# Editing a minibinder against a Listeria regulatory protein

The target is a DeoR/PRD/PTS regulatory domain-containing protein from Listeria seeligeri.

Target sequence: MLGAIIQEQTDFNGGFLADFFGADFFARSKLTSKSAILEEMVNSLRAQDIVGADFLSSVLERERLGSTVLGTGIAIPHPLGLMAKDTKIVIRILDKPIKWGQKQTIQVIFLLCISKNDYEEAINIYELLVGLVREEYLEKLANLAGFKEFIRLAEEVLKKK

Starting binder sequence: MSKEEKYEEIDDEFGFQRILSFVEEVMKEKGASEEEIREAKAELFVELMSDPEKYLAFIELVK

Backbone model:
Amino acid sequence: MLGAIIQEQTDFNGGFLADFFGADFFARSKLTSKSAILEEMVNSLRAQDIVGADFLSSVLERERLGSTVLGTGIAIPHPLGLMAKDTKIVIRILDKPIKWGQKQTIQVIFLLCISKNDYEEAINIYELLVGLVREEYLEKLANLAGFKEFIRLAEEVLKKK
Amino acid sequence: MSKEEKYEEIDDEFGFQRILSFVEEVMKEKGASEEEIREAKAELFVELMSDPEKYLAFIELVK
Repeated sequence: MLGAIIQEQTDFNGGFLADFFGADFFARSKLTSKSAILEEMVNSLRAQDIVGADFLSSVLERERLGSTVLGTGIAIPHPLGLMAKDTKIVIRILDKPIKWGQKQTIQVIFLLCISKNDYEEAINIYELLVGLVREEYLEKLANLAGFKEFIRLAEEVLKKK
Repeated sequence: MSKEEKYEEIDDEFGFQRILSFVEEVMKEKGASEEEIREAKAELFVELMSDPEKYLAFIELVK
């Protein structure tokens, strides 16, 4: 019985997106500094008790070692290690591109918050984000009306696998 | 120069994809099963996310 239930819940096209993405973690942002943006995104996770007090400092430390720009216009900040109680990808779409590293600008940010229980799904999340870069979806992402439209783009990327 | 400037090329899509593909090819040549390869890639990806020095070392190997 449990095995059958678990197998039904591993439908990656439907369950995968619903498990790791949510409207509560999707928003547009007018913030213009890297640290302010990352702090706001981490605070959204802390408000739901998903991460502890050390999560923000770990994300900032990782960014200081090298920016997490993924292709053109997208960043994937993350902490050092698997520091979360649950897995959620926080999405922020900026009104205007900002500098994220020394030479690169970004407009869409995916904060990777991954729990130890979901470590095998981390690569599947990454491959989805790579798909968004390869399909050149940045303009569509930057102009999304809301979370439902993001899910439609993500489903499109997953179907092309 | 800052660490950010020194490492700006590390997190592009070619870096992670190249490393993961390299490991997959080596494991296929050694006869690993698809499940073993999937598990190794998942573990490696988490290590690359968690340890920038390990990521840099792998990038040098696959350049």

All structures and binding outcomes here are computed predictions, not experimental measurements.

Trial 1. Would leucine in place of Asp12, together with tyrosine in place of Phe16, make the starting binder better? Result: Probably yes, by a wide margin. The starting binder has no reliable placement on the target, but this variant does. Its Leu12 rests against target Thr68 and Ile76 and shares a backbone hydrogen bond with target Val69, while its Tyr16 lies against target Tyr126. Trading a charge for a hydrophobic side chain plausibly suits this patch, though neither edit can be credited alone. The variant becomes the parent, the best design so far, on which further edits are made.

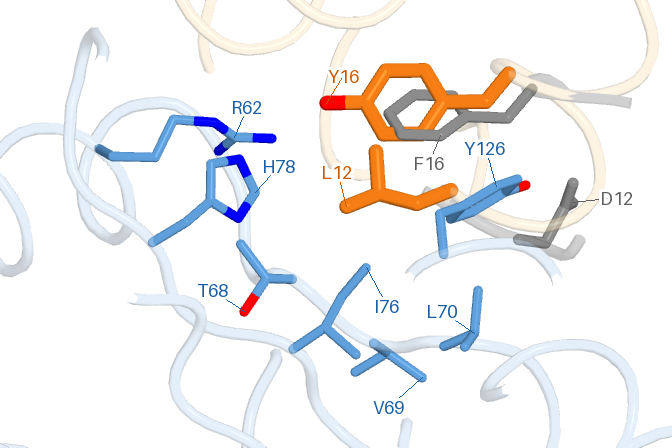
Leucine in place of Asp12 and tyrosine in place of Phe16 near target Thr68, Val69, Ile76 and Tyr126, with old side chains gray, new ones orange and target residues blue. These views use one predicted model apiece and draw its polar contacts as dashes; a bond that most other predictions lack is treated as absent in the text.

Trial 2. If the binder had methionine in place of Glu8 and leucine in place of Ala42, would it lose grip on the target? Result: Yes, its predicted grip loosens greatly. In the parent, Glu8 touches target Gln102, and Ala42 sits against target Glu120 and Ile123. The variant has no dependable pose. Leucine may crowd a spot suited to alanine, or the polar Glu8 may be missed; the two effects cannot be separated.

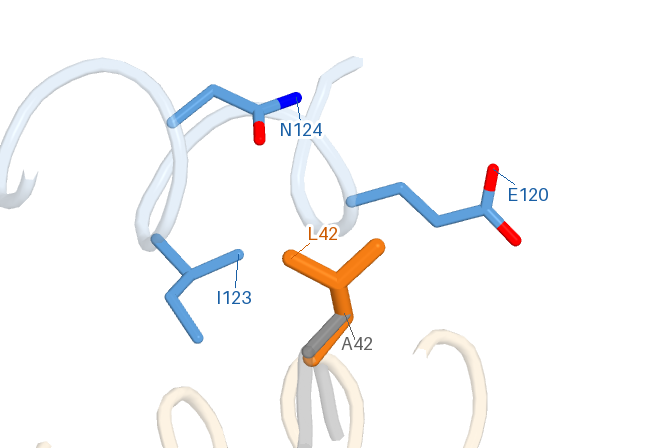
Leucine in place of Ala42, overlaid on the parent's pose, with target Glu120, Ile123 and Asn124.

Trial 3. How does a binder with valine in place of Lys41 fare compared with the parent? Result: It is predicted to fare far worse. Lys41 only grazes target Ile123 and Glu127, yet with valine the binder finds no convincing position. Lysine's long, positive side chain may matter near the acidic Glu127, and valine is also less suited to a helix.

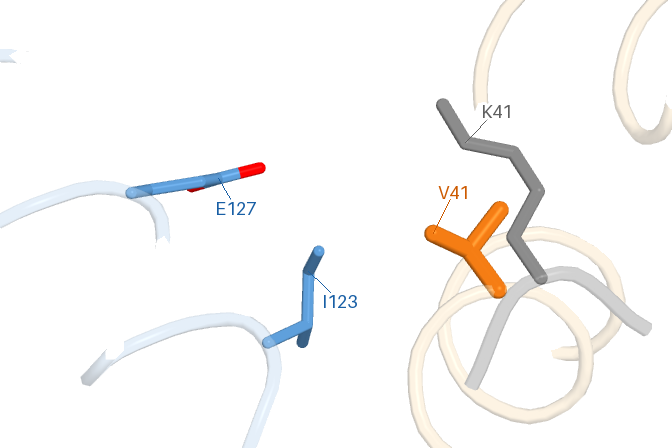
Valine in place of Lys41, with target Ile123 and Glu127.

Trial 4. How should a binder with glycine in place of Lys41 rank against the parent? Result: Far below it in predicted binding. Again no reliable pose emerges. Like valine, glycine removes the charge and the reach toward target Ile123 and Glu127, and it favors a helix less than lysine does. Either loss could account for both results.

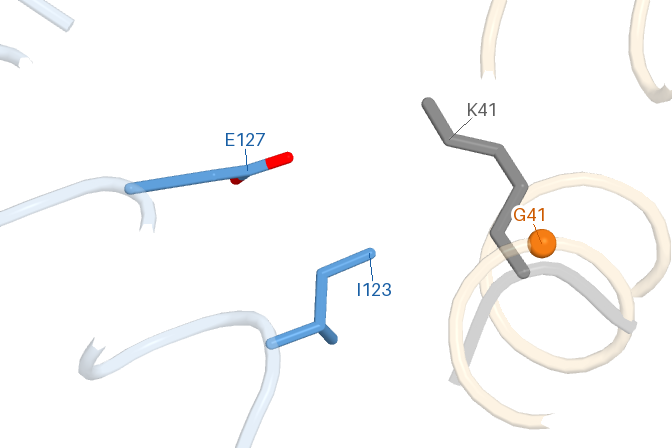
Glycine in place of Lys41, overlaid on the parent's pose, with target Ile123 and Glu127.

Trial 5. Does serine in place of Met49 make the binder hold the target less or more avidly? Result: Far less avidly, according to the prediction. The parent's Met49 leans on target His78, whereas the serine variant cannot be placed with confidence. A short, polar side chain probably cannot reproduce methionine's flexible, nonpolar fit.

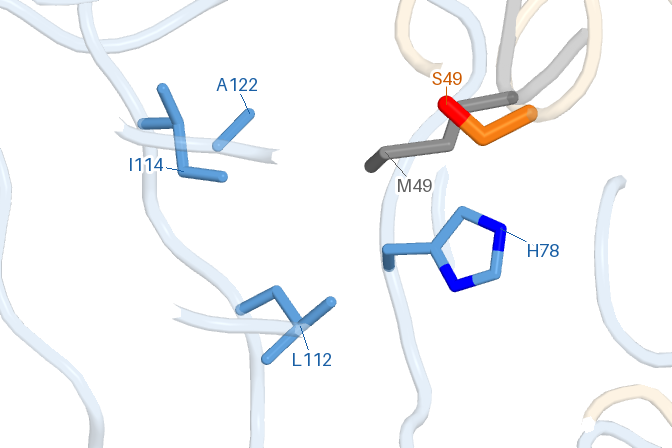
Serine in place of Met49, with target His78, Leu112, Ile114 and Ala122.

Trial 6. Would threonine in place of Phe45 make the binder better? Result: Probably not; it looks far worse. Phe45 covers Ala122, Ile123 and Tyr126 on a target helix, and with threonine the pose becomes uncertain. This largely hydrophobic surface seems to need a broad nonpolar partner, which threonine is too small and polar to supply.

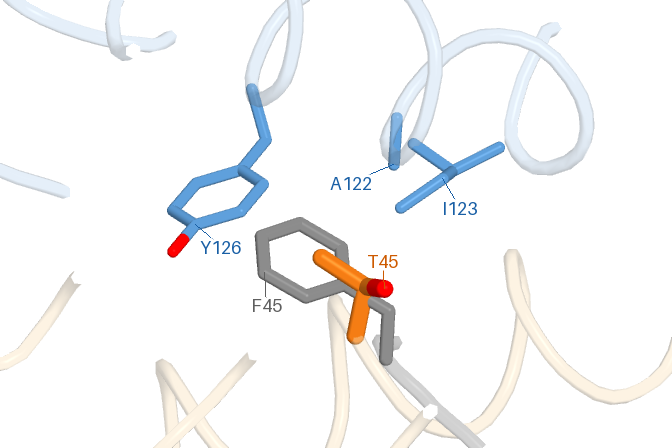
Threonine in place of Phe45, with target Ala122, Ile123 and Tyr126.

Trial 7. If the binder had aspartate in place of Ala42, would it lose grip? Result: Yes, its grip is expected to loosen. Alanine touches target Glu120 and Ile123, while aspartate keeps only Glu120. Elsewhere, binder Glu13 gains contact with target Tyr126's helix neighbor Val130, and binder Gln17 leaves target Tyr126. The likely cost is a negative charge set beside another, along with the lost hydrophobic contact.

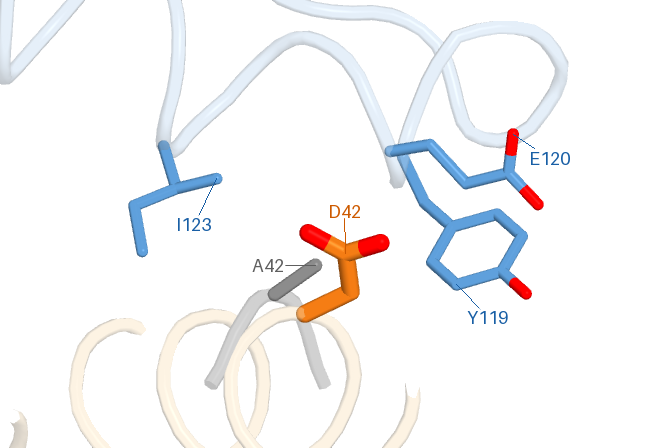
Aspartate in place of Ala42, with target Tyr119, Glu120 and Ile123.

Trial 8. How does a binder with alanine in place of Tyr16 fare against the target? Result: Much worse than the parent, as modelled. Tyr16 lies against target Tyr126, and cutting it back to a methyl group leaves no trustworthy pose. This suggests that the large aromatic side chain matters, without showing whether tyrosine beats the original phenylalanine.

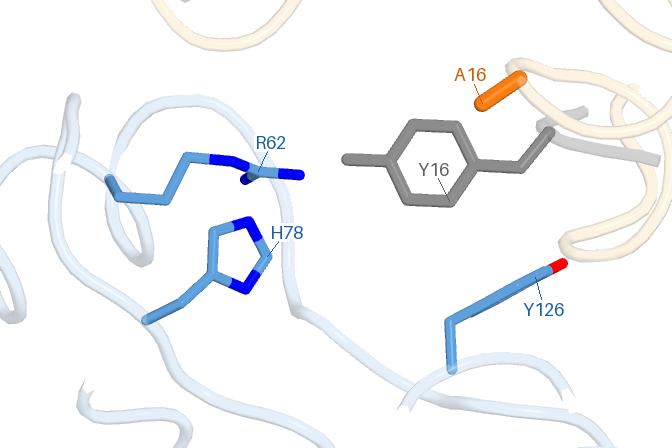
Alanine in place of Tyr16, overlaid on the parent's pose, with target Arg62, His78 and Tyr126.

Trial 9. Where should a binder with phenylalanine in place of Met49 rank? Result: Far below the parent in computed binding. Methionine fits against target His78, but phenylalanine yields no well-defined complex. Since serine also does poorly, the site appears to want methionine's length and flexibility, and hydrophobic bulk alone is not enough.

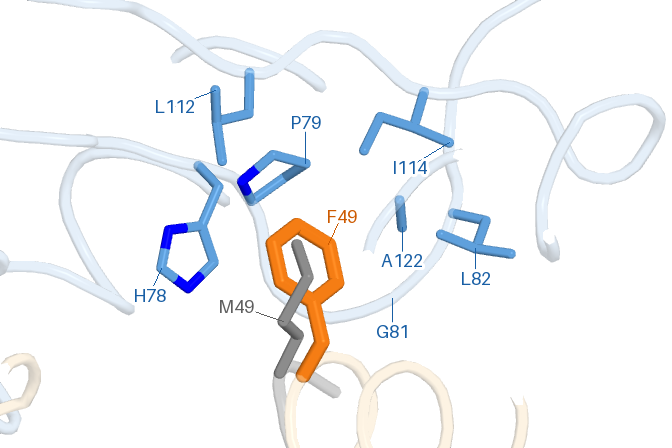
Phenylalanine in place of Met49, with target His78, Pro79, Leu112 and Ile114.

Trial 10. With aspartate in place of Phe45, does the binder attach less or more avidly? Result: It is predicted to attach far less avidly. The ring that covers target Ala122, Ile123 and Tyr126 is gone, and no reliable placement remains. As with threonine, lost nonpolar surface is the likely cause, and burying a charge would add to the cost.

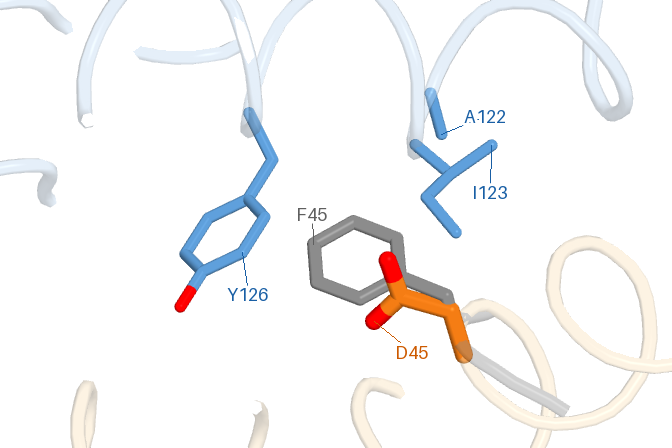
Aspartate in place of Phe45, overlaid on the parent's pose, with target Ala122, Ile123 and Tyr126.

Trial 11. Would glutamine in place of Glu43 make the binder better? Result: Probably not; it looks about unchanged. Both side chains merely brush target Tyr119, so the charge at this peripheral position seems to matter little. The parent keeps Glu43.

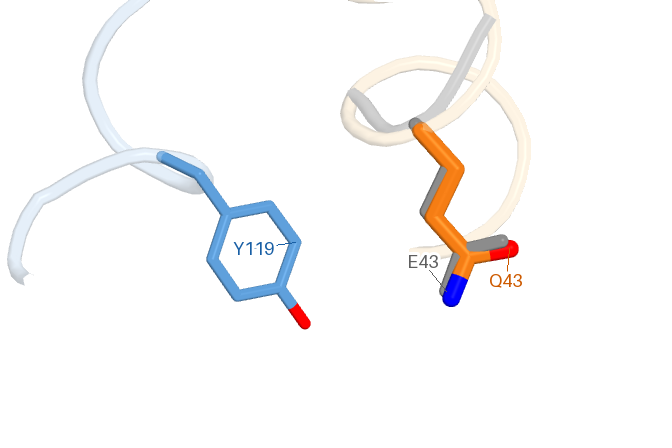
Glutamine in place of Glu43, with target Tyr119.

Trial 12. If the binder had phenylalanine in place of Leu20, would it lose grip? Result: No, its predicted grip tightens greatly. Leucine scarcely reaches target Ile123, whereas phenylalanine presses against both Ile123 and Tyr126, probably filling space over that hydrophobic patch. Further off, binder Tyr7 gains a hydrogen bond to target Arg62, and binder Glu8 gains contact with target Ser67 and a hydrogen bond to the backbone of target Gln102. Binder Tyr7 and Gln17 lose their contacts with target Leu65 and Tyr126, respectively. This variant becomes the parent.

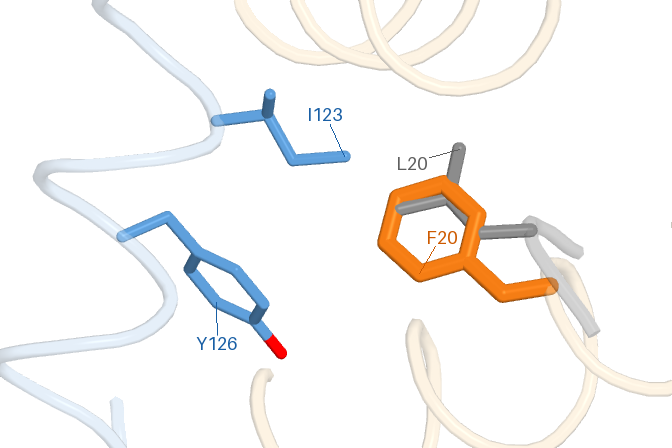
Phenylalanine in place of Leu20, with target Ile123 and Tyr126.

Trial 13. How does serine in place of Met49 fare in this new parent? Result: It is predicted to fare far worse. Serine keeps both the contact with target His78 and the hydrogen bond to it from the binder's backbone, and binder Glu8 gains contact with target Gln102. These contacts do not explain the drop, though serine may leave empty some space that methionine fills.

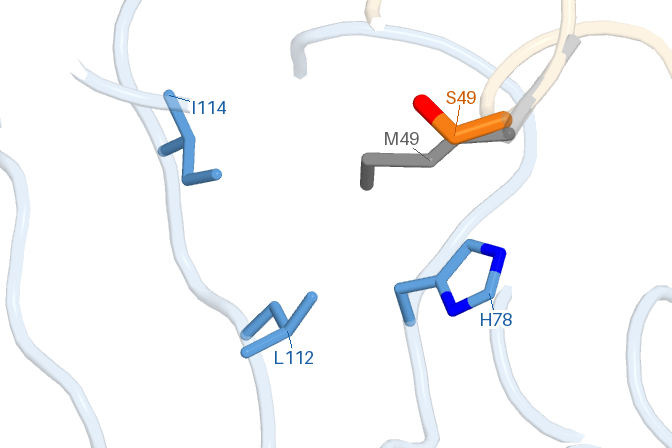
Serine in place of Met49, with target His78, Leu112 and Ile114.

Trial 14. How should a binder with asparagine in place of Ser50 rank against the parent? Result: Above it in predicted binding. Serine only skims target Leu80 and Gly81, while asparagine rests on Gly81 and hydrogen bonds to its backbone. The longer amide side chain plausibly reaches a polar partner that serine cannot. Although binder Phe20 loses its contact with target Tyr126, the variant becomes the parent.

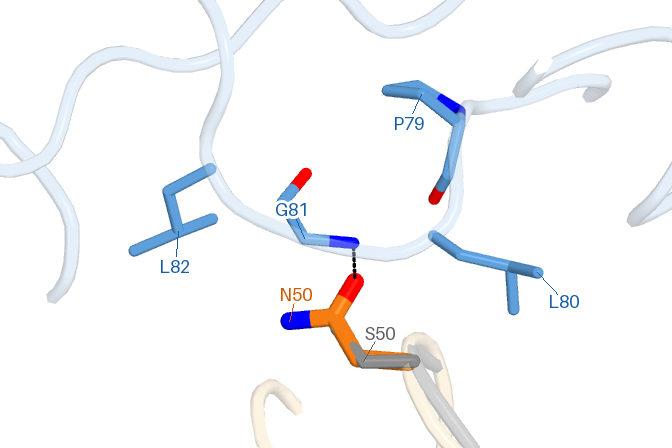
Asparagine in place of Ser50, with target Pro79, Leu80, Gly81 and Leu82.

Trial 15. With Asn50 now beside it, does serine in place of Met49 make the binder hold less or more avidly? Result: Far less avidly, as computed. In this parent, Met49 touches target His78 and Ile114 and makes a backbone hydrogen bond to His78. The serine variant has no dependable pose, so the neighboring asparagine apparently cannot make up for methionine's packing.

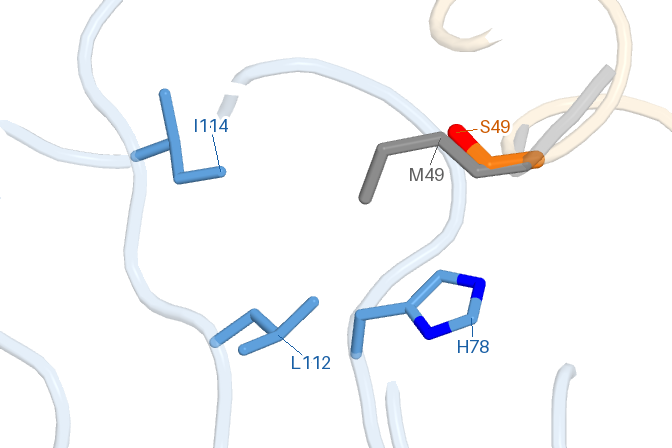
Serine in place of Met49, with target His78, Leu112 and Ile114.

Trial 16. Would lysine in place of Glu39 make the binder better? Result: Probably not; it looks much the same. Glutamate has no lasting contact with the target, and lysine only just reaches target Glu120. Opposite charges that meet so lightly, presumably in water, may add little. The edit is not kept.

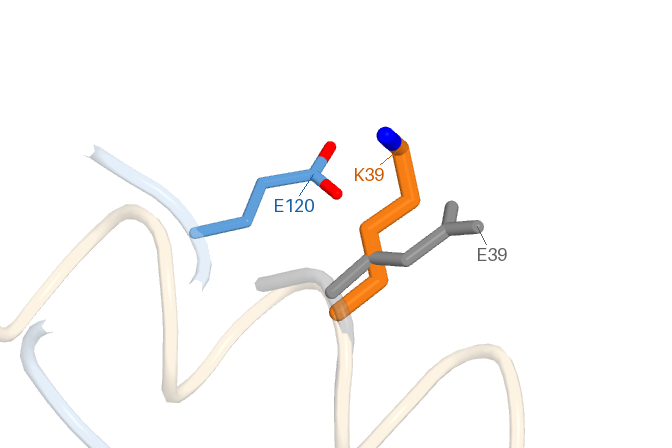
Lysine in place of Glu39, with target Glu120.

Trial 17. If the binder had alanine in place of Glu53, would it lose grip? Result: Yes, its modelled grip loosens sharply. Neither residue touches the target consistently, so local contacts offer no explanation. Elsewhere, binder Glu8 no longer rests on target Ser67, and binder Leu12 loses a backbone hydrogen bond with target Leu70. Glu53 may act indirectly, through the binder's own shape or charge, and the parent retains it.

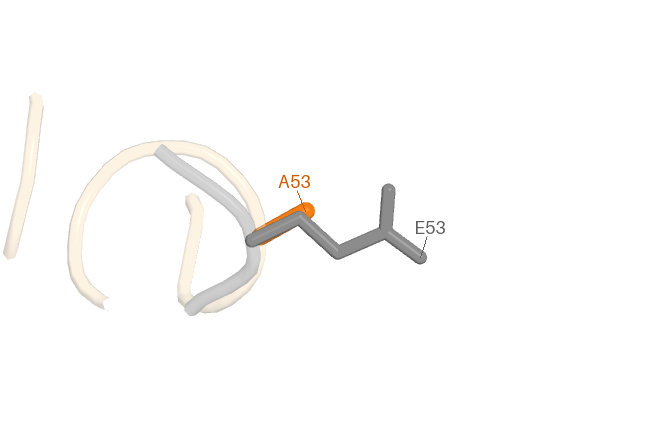
Alanine in place of Glu53, with no target residue near enough to be drawn.

The best design overall comes from trial 14 and is predicted to bind far better than the start, with a confidently modelled interface. It carries leucine in place of Asp12, tyrosine in place of Phe16, phenylalanine in place of Leu20 and asparagine in place of Ser50.

Final binder sequence: MSKEEKYEEIDLEFGYQRIFSFVEEVMKEKGASEEEIREAKAELFVELMNDPEKYLAFIELVK

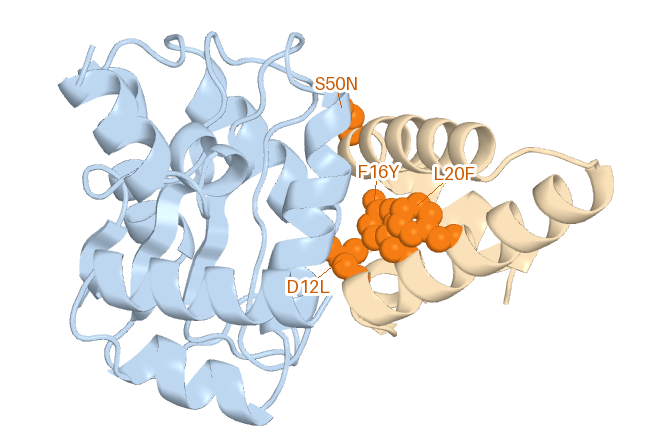
The whole final complex, with the target pale blue, the binder pale orange and the side chains that differ from the start as orange spheres.

What does this target want from a binder? The predictions favor aromatic cover for the target helix bearing Ala122, Ile123 and Tyr126, supplied by binder Tyr16, Phe20 and Phe45. Alongside, they favor a small, uncharged alanine at binder position 42 and a long, positive lysine at 41. Near target His78 and Ile114, they prefer a flexible methionine at binder position 49, followed by an asparagine at 50 that reaches the backbone of target Gly81.

On the target loop from Thr68 to Leu70, the favored design combines hydrophobic packing with backbone hydrogen bonds through binder Leu12, although that edit is never tested alone. The modelled interface also has polar links from binder Tyr7 to target Arg62, from binder Glu8 to target Ser67 and Gln102, and from binder Arg38 to target Asn124 and Glu127. Their individual worth is unknown.

The predictions argue against shrinking binder Tyr16, putting small polar residues at 45, replacing Met49 with serine or a rigid ring, shortening Lys41 to valine or glycine, and placing an acid at 42. The charge edits tried at binder positions 39 and 43 make little predicted difference, but Glu53 is best kept, even though it has no steady contact with the target.